# Side-chain edits at the interface of a nanobody and a Streptomyces YrhB family protein

Target, a YrhB family protein from Streptomyces (possibly one domain of it): MIEESRARELAEEFAKGYSLEMEFAIMPRPPVRRGDIAYFGCQSATFLRTRNWRDMAVGGGPVAVNLVTGECRMLGADEAAEMEL

Starting nanobody (VHH): DVQLVESGGGLVQPGGSLRLSCAASGRTLSGKATGWFRQAPGKAREFVVAILSWDLTADAVSLEGRFTISRDNAKNTVYLQINSLRPEDTAVYYCASEIVFDPLSDSPNPPARYWGQGTLVTVSS

The two are predicted to dock like this:
């Protein structure tokens, strides 16, 4: 299983490359683990620096990292809400 | 039914501090955007600060770090610590839950689904 620190690196790389129009970054918070998946909070890099809500990005859902395969995906808002993330 | 109950308001002198509480019932605050707005006499209600999912915070630009929000999920309660109080902080402070942050909105303040009745903070010299 991939260690948390490596999973965070994968999530960071995934978030940074996710959109050509907006730089996403991983929140400085512990992931939520459910089974073999680690969920990392994600938002625009600008918001994480400024904490001004006007700098938040649409589509910055959590990044899910499969701890077995290393595969990453961005959760949509509805899925994140259903999972209480 | 969802209920938000604020407490902790009162009369304080400039430079003082207060801690406001917002206890929720009928709905968990965990994982949801909850925070504080305020309305000074004769002014529109304005966003102050919120705690989001992942316990990340979002602030209004002008607060200069004097306002700190925290959440206690076990008590289903959100707190606002206000330090270095100034007369211009005099307002009714409202707790709000399920705040919607849409950065593309024209509104100066984000809307929220649930609101408390407010607690008055008066800062007098």
């Amino acid at each position: 299983m991939i260690e948390e620190s490596r999973a965070r690196e994968l999530a960071e790389e995934f978030a940074k490359g996710y959109s050509l129009e907006m730089e996403f970054a991983i929140m400085p918070r512990p992931p939520v683990r459910r089974g073999d998946i680690a969920y990392f909070g994600c938002q625009s890099a600008t918001f994480l620096r400024t904490r001004n809500w006007r700098d938040m990005a649409v589509g910055g859902g959590p990044v899910a990292v499969n701890l077995v395969t290393g595969e990453c995906r961005m959760l949509g808002a509805d899925e994140a809400a259903e999972m209480e993330l | 039914d969802v209920q938000l109950v604020e407490s902790g308001g009162g009369l304080v002198q400039p430079g003082g501090s207060l801690r406001l509480s917002c206890a929720a019932s009928g709905r968990t605050l965990s994982g949801k955007a909850t925070g504080w707005f305020r309305q000074a006499p004769g002014k529109a209600r304005e966003f102050v600060v919120a705690i989001l999912s992942w316990d990340l915070t979002a602030d209004a630009v002008s607060l200069e770090g004097r306002f700190t929000i925290s959440r206690d999920n076990a008590k289903n309660t959100v707190y606002l610590q206000i330090n270095s109080l100034r007369p211009e902080d005099t307002a009714v402070y409202y707790c709000a839950s399920e705040i919607v942050f849409d950065p593309l909105s024209d509104s100066p303040n984000p809307p929220a689904r649930y609101w408390g009745q407010g607690t008055l903070v008066t800062v007098s010299s």

The binder's CDR2 initially lay across the target's Met27, Val32, Tyr39, Phe40 and Pro62 and reached its helical Phe47 and Leu48. CDR3 met target Trp53, Arg54 and Met56, while the binder's framework Phe47 also leaned on Trp53.

All structures and binding outcomes here were computed, and none was measured. Numbering is sequential along each chain, without an antibody scheme. Edited positions always belong to the binder.

## 1. W54F + D59E + N109T

In CDR2, Trp54 contacted target Met27, Pro31, Val32, Tyr39, Phe40, Gly41, Pro62 and Leu85, and Asp59 made a backbone hydrogen bond with target Arg51. Asn109 in CDR3 grazed target Trp53.

The modelled interface improved, and all three edits were carried forward. Phe54 kept that packing except at Pro31, Glu59 added a backbone bond to Trp53, and Thr109 remained peripheral. The binder's Thr28 and Ser30 also reached target Glu84. A smaller ring may have seated CDR2 better, but no edit was tested alone.

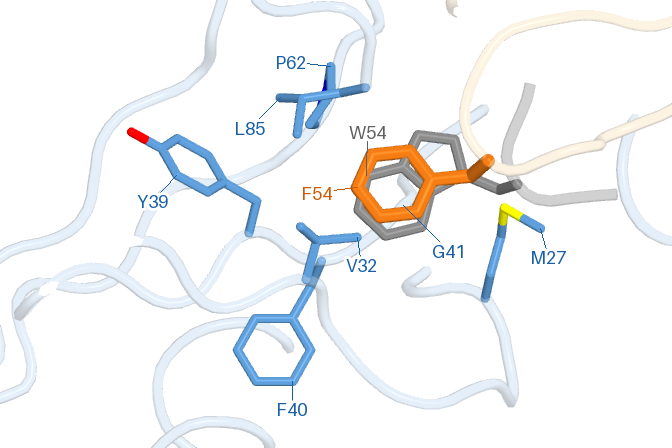
W54F is shown with the old side chain in gray, the new in orange, and target Met27, Val32, Tyr39, Phe40, Gly41, Pro62 and Leu85 in blue. These views use one predicted model apiece and draw its polar contacts as dashes; the text follows the consensus of the predictions, so the two can differ.

## 2. T28L

Thr28 in CDR1 rested against target Glu84. Predicted affinity fell with leucine there. Leu28 hardly reached Glu84, and the binder's Ser30 lost it too. A small polar residue probably suited this acidic neighbour better.

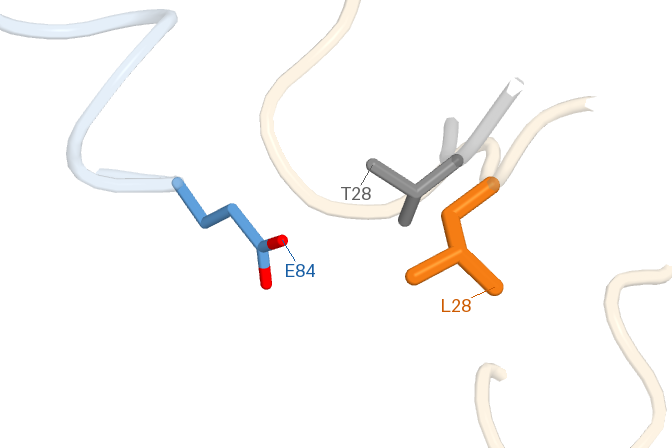
T28L is shown beside target Glu84.

## 3. S30D + P103Q

Ser30 in CDR1 touched target Glu84. Pro103 in CDR3 lay against target Arg54 and Val58, and its backbone bonded to Arg54.

The mutant ranked worse. Asp30 had no stable partner, Gln103 shifted to target Met56 and Ala57, and the binder's residues 103 and 105 both lost their bonds to Arg54. Repulsion from Glu84 and a loop loosened by losing proline were both plausible causes.

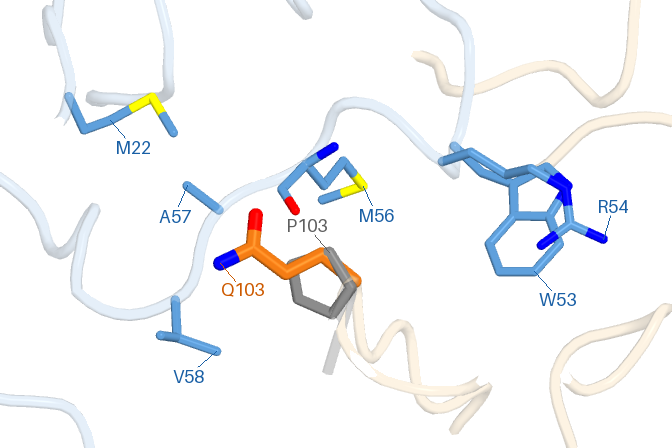
P103Q is shown with target Trp53, Arg54, Met56, Ala57 and Val58.

## 4. L56H + F101K + D102Y

Leu56 in CDR2 nestled among target Met27, Phe47, Leu48 and Arg51. In CDR3, Phe101 covered target Trp53 and Met56, while Asp102 skirted Trp53, Arg54 and Val58.

The combination was predicted to be severely damaging and yielded no reliable binding pose. Placing polar or charged groups on two largely hydrophobic patches was a likely cause, although Tyr102 could have contributed.

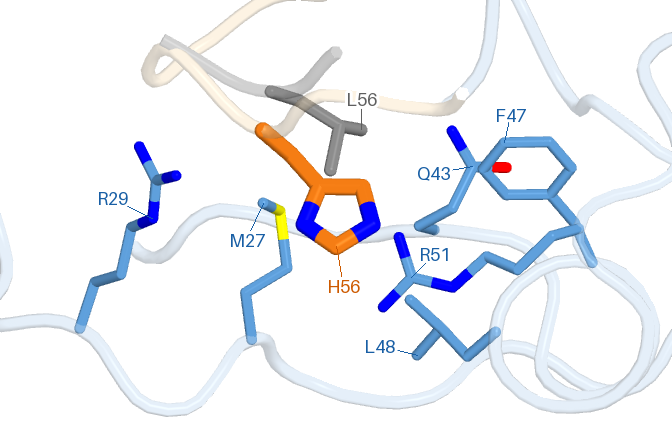
L56H is shown with target Met27, Phe47, Leu48 and Arg51.

## 5. T28Y + S105G + P110E

Thr28 contacted target Glu84. In CDR3, the backbone of Ser105 bonded to target Arg54, and Pro110 sat against target Trp53.

The modelled interface deteriorated. Tyr28 only brushed Glu84, and neither Gly105 nor Glu110 held a steady contact. Glycine's flexibility and the loss of a proline ring against tryptophan may both have unsettled CDR3.

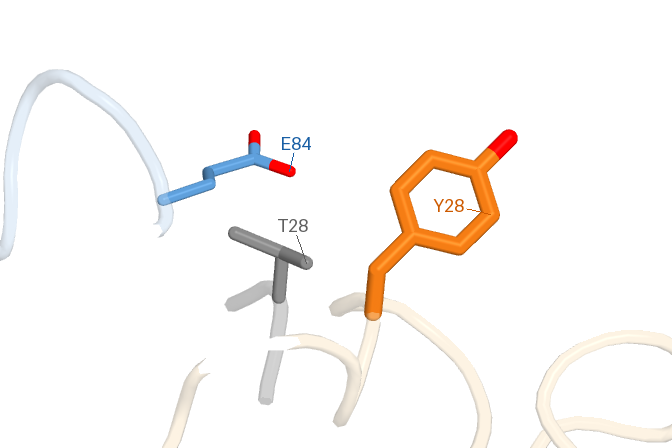
T28Y is shown beside target Glu84.

## 6. L56I + F101L

Leu56 contacted target Met27, Phe47, Leu48 and Arg51, and Phe101 lay on target Trp53 and Met56.

Predicted affinity rose, making this the best design so far. Ile56 kept its predecessor's partners and added target Arg29, while Leu101 preserved the Trp53 and Met56 contacts. The backbones of binder Asp55 and Ala60 gained bonds to target Arg29 and Asn52, respectively, although CDR1 let go of Glu84. The pair presumably refined the fit while keeping both patches hydrophobic.

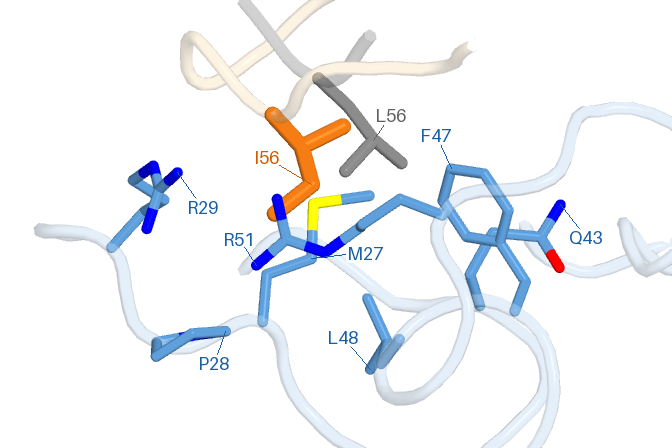
L56I is shown with target Met27, Arg29, Phe47, Leu48 and Arg51.

## 7. S53D + T57N + S105V

In CDR2, Ser53 lightly touched target Met27 and Leu85, and Thr57 hydrogen-bonded to target Arg51. Ser105 bonded to target Arg54 through its backbone.

This mutant ranked far worse. Asn57 and Val105 kept their bonds, and Asp53 formed a salt bridge with target Arg29. However, the binder's Phe54 moved off target Met27 and Val32 toward Arg29 and Pro30. The new charge pair may have drawn the ring out of place.

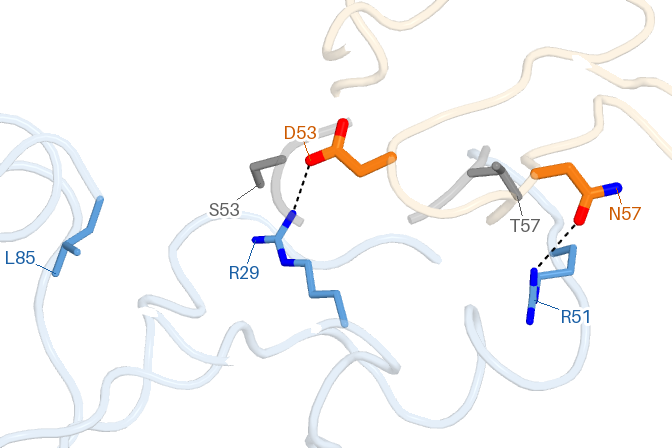
T57N and S53D are shown with target Arg29, Arg51 and Leu85.

## 8. L52N + L104Y + S107T

Leu52 in CDR2 packed against target Met56. In CDR3, Leu104 lay at the fringe of target Arg54 and Val58, and the backbone of Ser107 bonded to Arg54.

Predicted affinity fell sharply, and no dependable pose emerged. An amide would be a poor substitute for leucine against methionine, but the two CDR3 edits could not be excluded as causes.

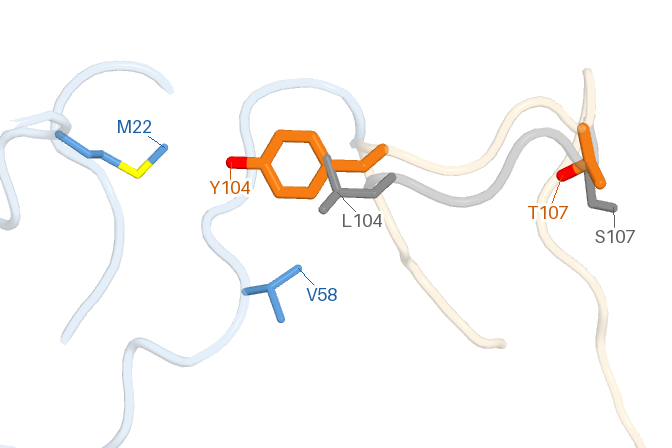
L104Y and S107T are shown with target Met22 and Val58.

## 9. G31R

Gly31 in CDR1 made only marginal contact with target Leu85. Arginine was predicted to be advantageous and was retained in the best design so far.

Arg31 packed along target Glu84 and Leu85 and hydrogen-bonded to the Glu84 backbone. Its length evidently bridged a gap that glycine left open, and its positive charge probably suited the target's acidic C-terminus.

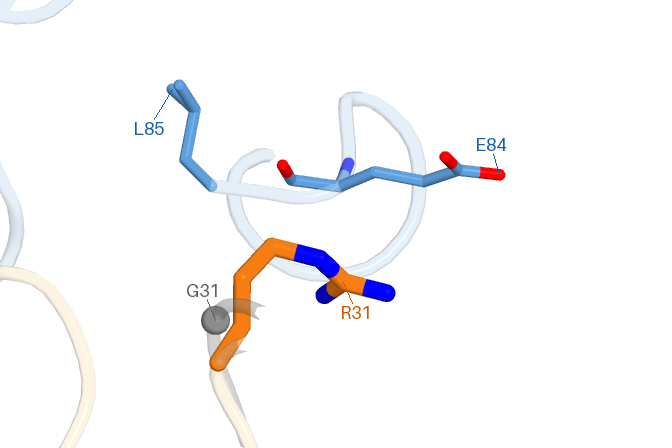
G31R is shown with target Glu84 and Leu85.

## 10. F54V

Phe54 occupied the pocket formed by target Met27, Val32, Tyr39, Phe40, Gly41 and Pro62. With valine, the modelled interface deteriorated markedly.

Val54 touched only target Arg29, and the binder's Arg31 lost its packing on Glu84 and Leu85. Although hydrophobic, valine was apparently too short to fill the pocket.

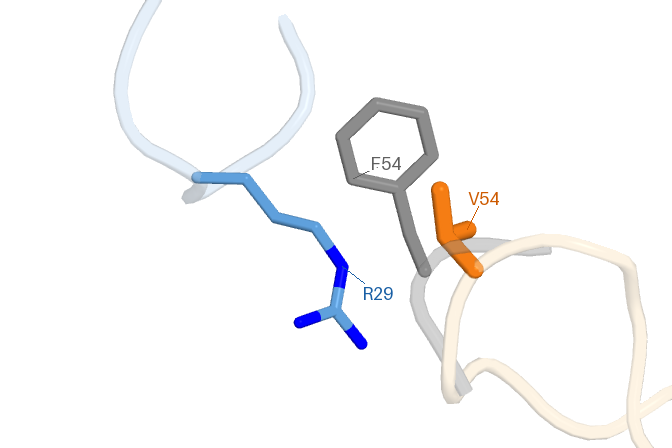
F54V is shown near target Arg29, with the old binder laid onto the new pose.

## 11. L104F + S105I

Leu104 now rested on target Val58, and the Ser105 backbone bonded to target Arg54.

The pair was predicted to be tolerated, without a gain, and was not kept. Both interactions survived. The Val58 contact seemed to accept a larger hydrophobic group, and the main-chain bond did not require serine's hydroxyl.

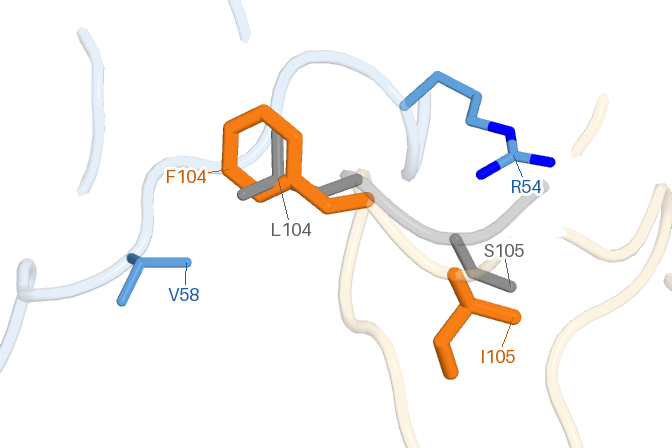
L104F and S105I are shown with target Arg54 and Val58.

## 12. I56L

Ile56 contacted target Met27, Arg29, Phe47, Leu48 and Arg51. Restoring the original leucine ranked worse.

Leu56 touched the same residues, but the binder's Leu52 lost target Met56. Isoleucine's branching near the backbone may have held CDR2 in a better shape. This reversal suggested that L56I had contributed to the gain in mutant 6.

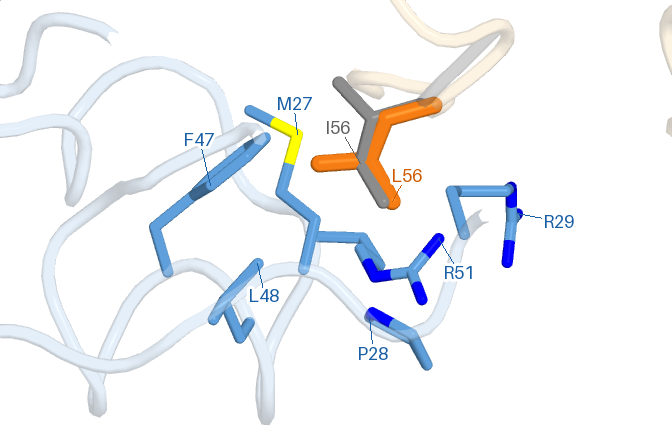
I56L is shown with target Met27, Arg29, Phe47, Leu48 and Arg51.

## 13. E59W + S107N

Glu59 leaned on target Arg51 and made backbone-to-backbone bonds with Arg51 and Trp53. Ser107 bonded through its backbone to target Arg54.

Predicted affinity was essentially unchanged, and neither edit was adopted. Both new residues reproduced those contacts, although the binder's Thr57 lost its bond to Arg51 and Ile56 lost target Phe47. Reliance on main-chain bonds probably explained the tolerance.

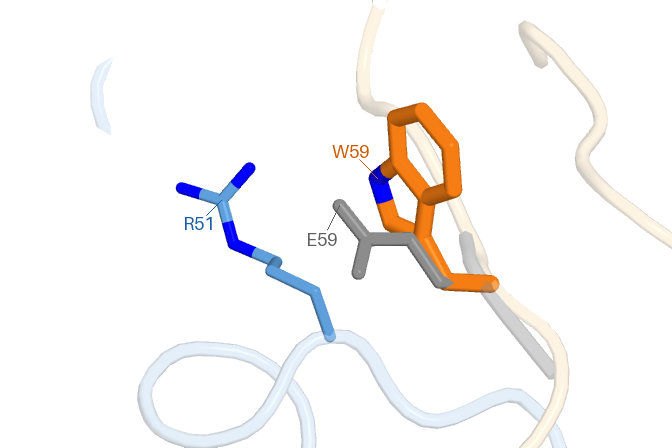
E59W is shown beside target Arg51.

## 14. I56L + E59S + S107G

Ile56 lay among target Met27, Arg29, Phe47, Leu48 and Arg51. Glu59 packed against Arg51 and bonded to the Arg51 and Trp53 backbones, while Ser107 bonded to target Arg54.

The mutant ranked far worse, a larger drop than with I56L alone. The backbone bonds persisted, but Ser59 no longer packed against Arg51. The contacts explained little of so large a loss; added flexibility from Gly107 was one possibility.

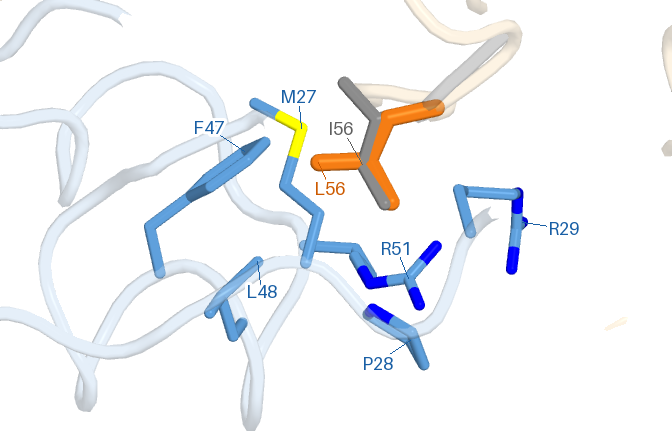
I56L is shown among target Met27, Pro28, Arg29, Phe47, Leu48 and Arg51.

## 15. L52Q + S105Y + P110G

Leu52 contacted target Met56, the Ser105 backbone bonded to target Arg54, and Pro110 lay against target Trp53.

These edits were predicted to be highly damaging, leaving no credible pose. As in mutant 8, an amide had replaced Leu52, and as in mutant 5, Pro110 was gone. Either loss of nonpolar packing, or the bulk of Tyr105, could have been responsible.

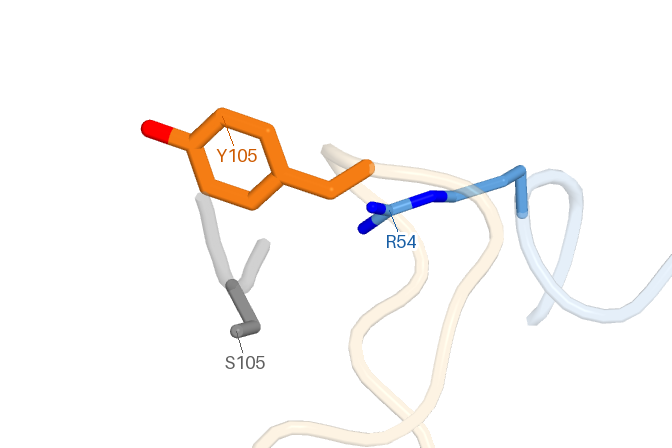
S105Y is shown near target Arg54, with the mutant laid onto the earlier design's pose.

## 16. F54Q

The Phe54 ring sat among target Met27, Val32, Tyr39, Phe40, Gly41 and Pro62. Glutamine caused a steep fall in predicted affinity.

Gln54 abandoned the pocket, packing against target Arg29 and bonding to it through the backbone. Together with F54V, this implied that the pocket needed a large, mostly nonpolar side chain.

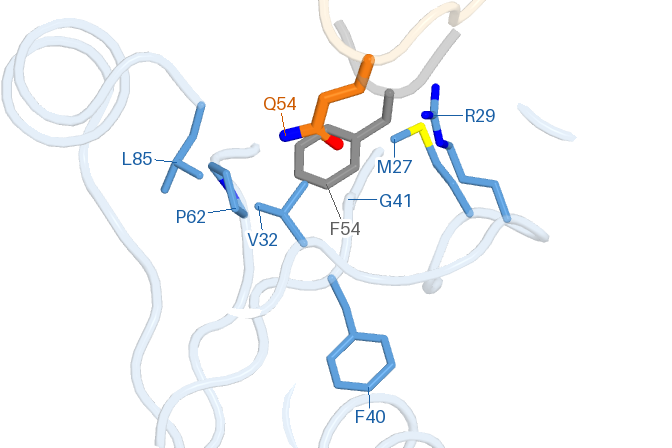
F54Q is shown with target Met27, Arg29, Val32, Phe40, Gly41, Pro62 and Leu85.

## 17. P108R

Pro108 in CDR3 scarcely touched target Trp53 and Arg54. The arginine mutant ranked about the same and was not carried forward. Arg108 was equally peripheral, probably leaving its charge exposed to solvent.

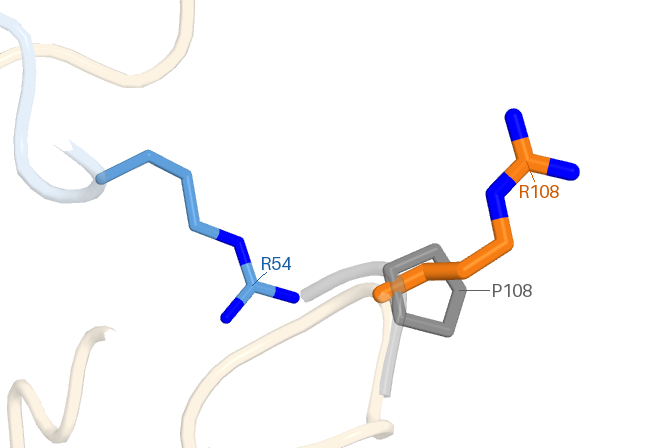
P108R is shown near target Arg54.

## The best design and the target's preferences

Mutant 9 was the best overall, carrying G31R + W54F + L56I + D59E + F101L + N109T. It ranked far better than the start, and its interface was predicted with confidence.

Final nanobody: DVQLVESGGGLVQPGGSLRLSCAASGRTLSRKATGWFRQAPGKAREFVVAILSFDITAEAVSLEGRFTISRDNAKNTVYLQINSLRPEDTAVYYCASEIVLDPLSDSPTPPARYWGQGTLVTVSS

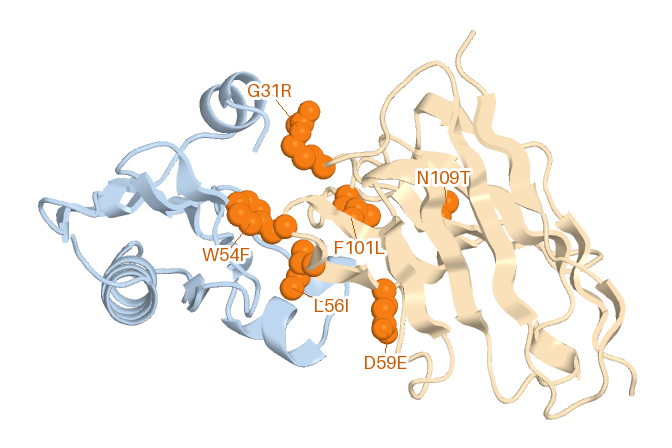
The whole final complex is shown with the target in pale blue, the binder in pale orange, and side chains that differ from the start as orange spheres.

The predictions favored an interface anchored by CDR2. Single edits supported an aromatic ring at binder position 54, filling the pocket around target Val32, Tyr39 and Phe40, and isoleucine over leucine at 56, against target Met27, Phe47 and Leu48. They also supported arginine at 31, reaching target Glu84 and Leu85.

Less directly, the predictions favored nonpolar residues at binder positions 52, 101 and 110 over target Trp53 and Met56, with Pro103 beside Arg54. Binder positions 59, 105 and 107 bonded mainly through the backbone and accepted some larger side chains, while 104 accepted phenylalanine and 108 arginine.

The clearest thing to avoid was a small or polar residue at binder position 54, followed by leucine at 28 or 56. Combined edits also argued against polar groups on the hydrophobic patches, glycine or proline loss at CDR3 contact positions, and aspartate at 30 or 53. In these models, a new salt bridge or hydrogen bond did not compensate when packing in the aromatic pocket was lost.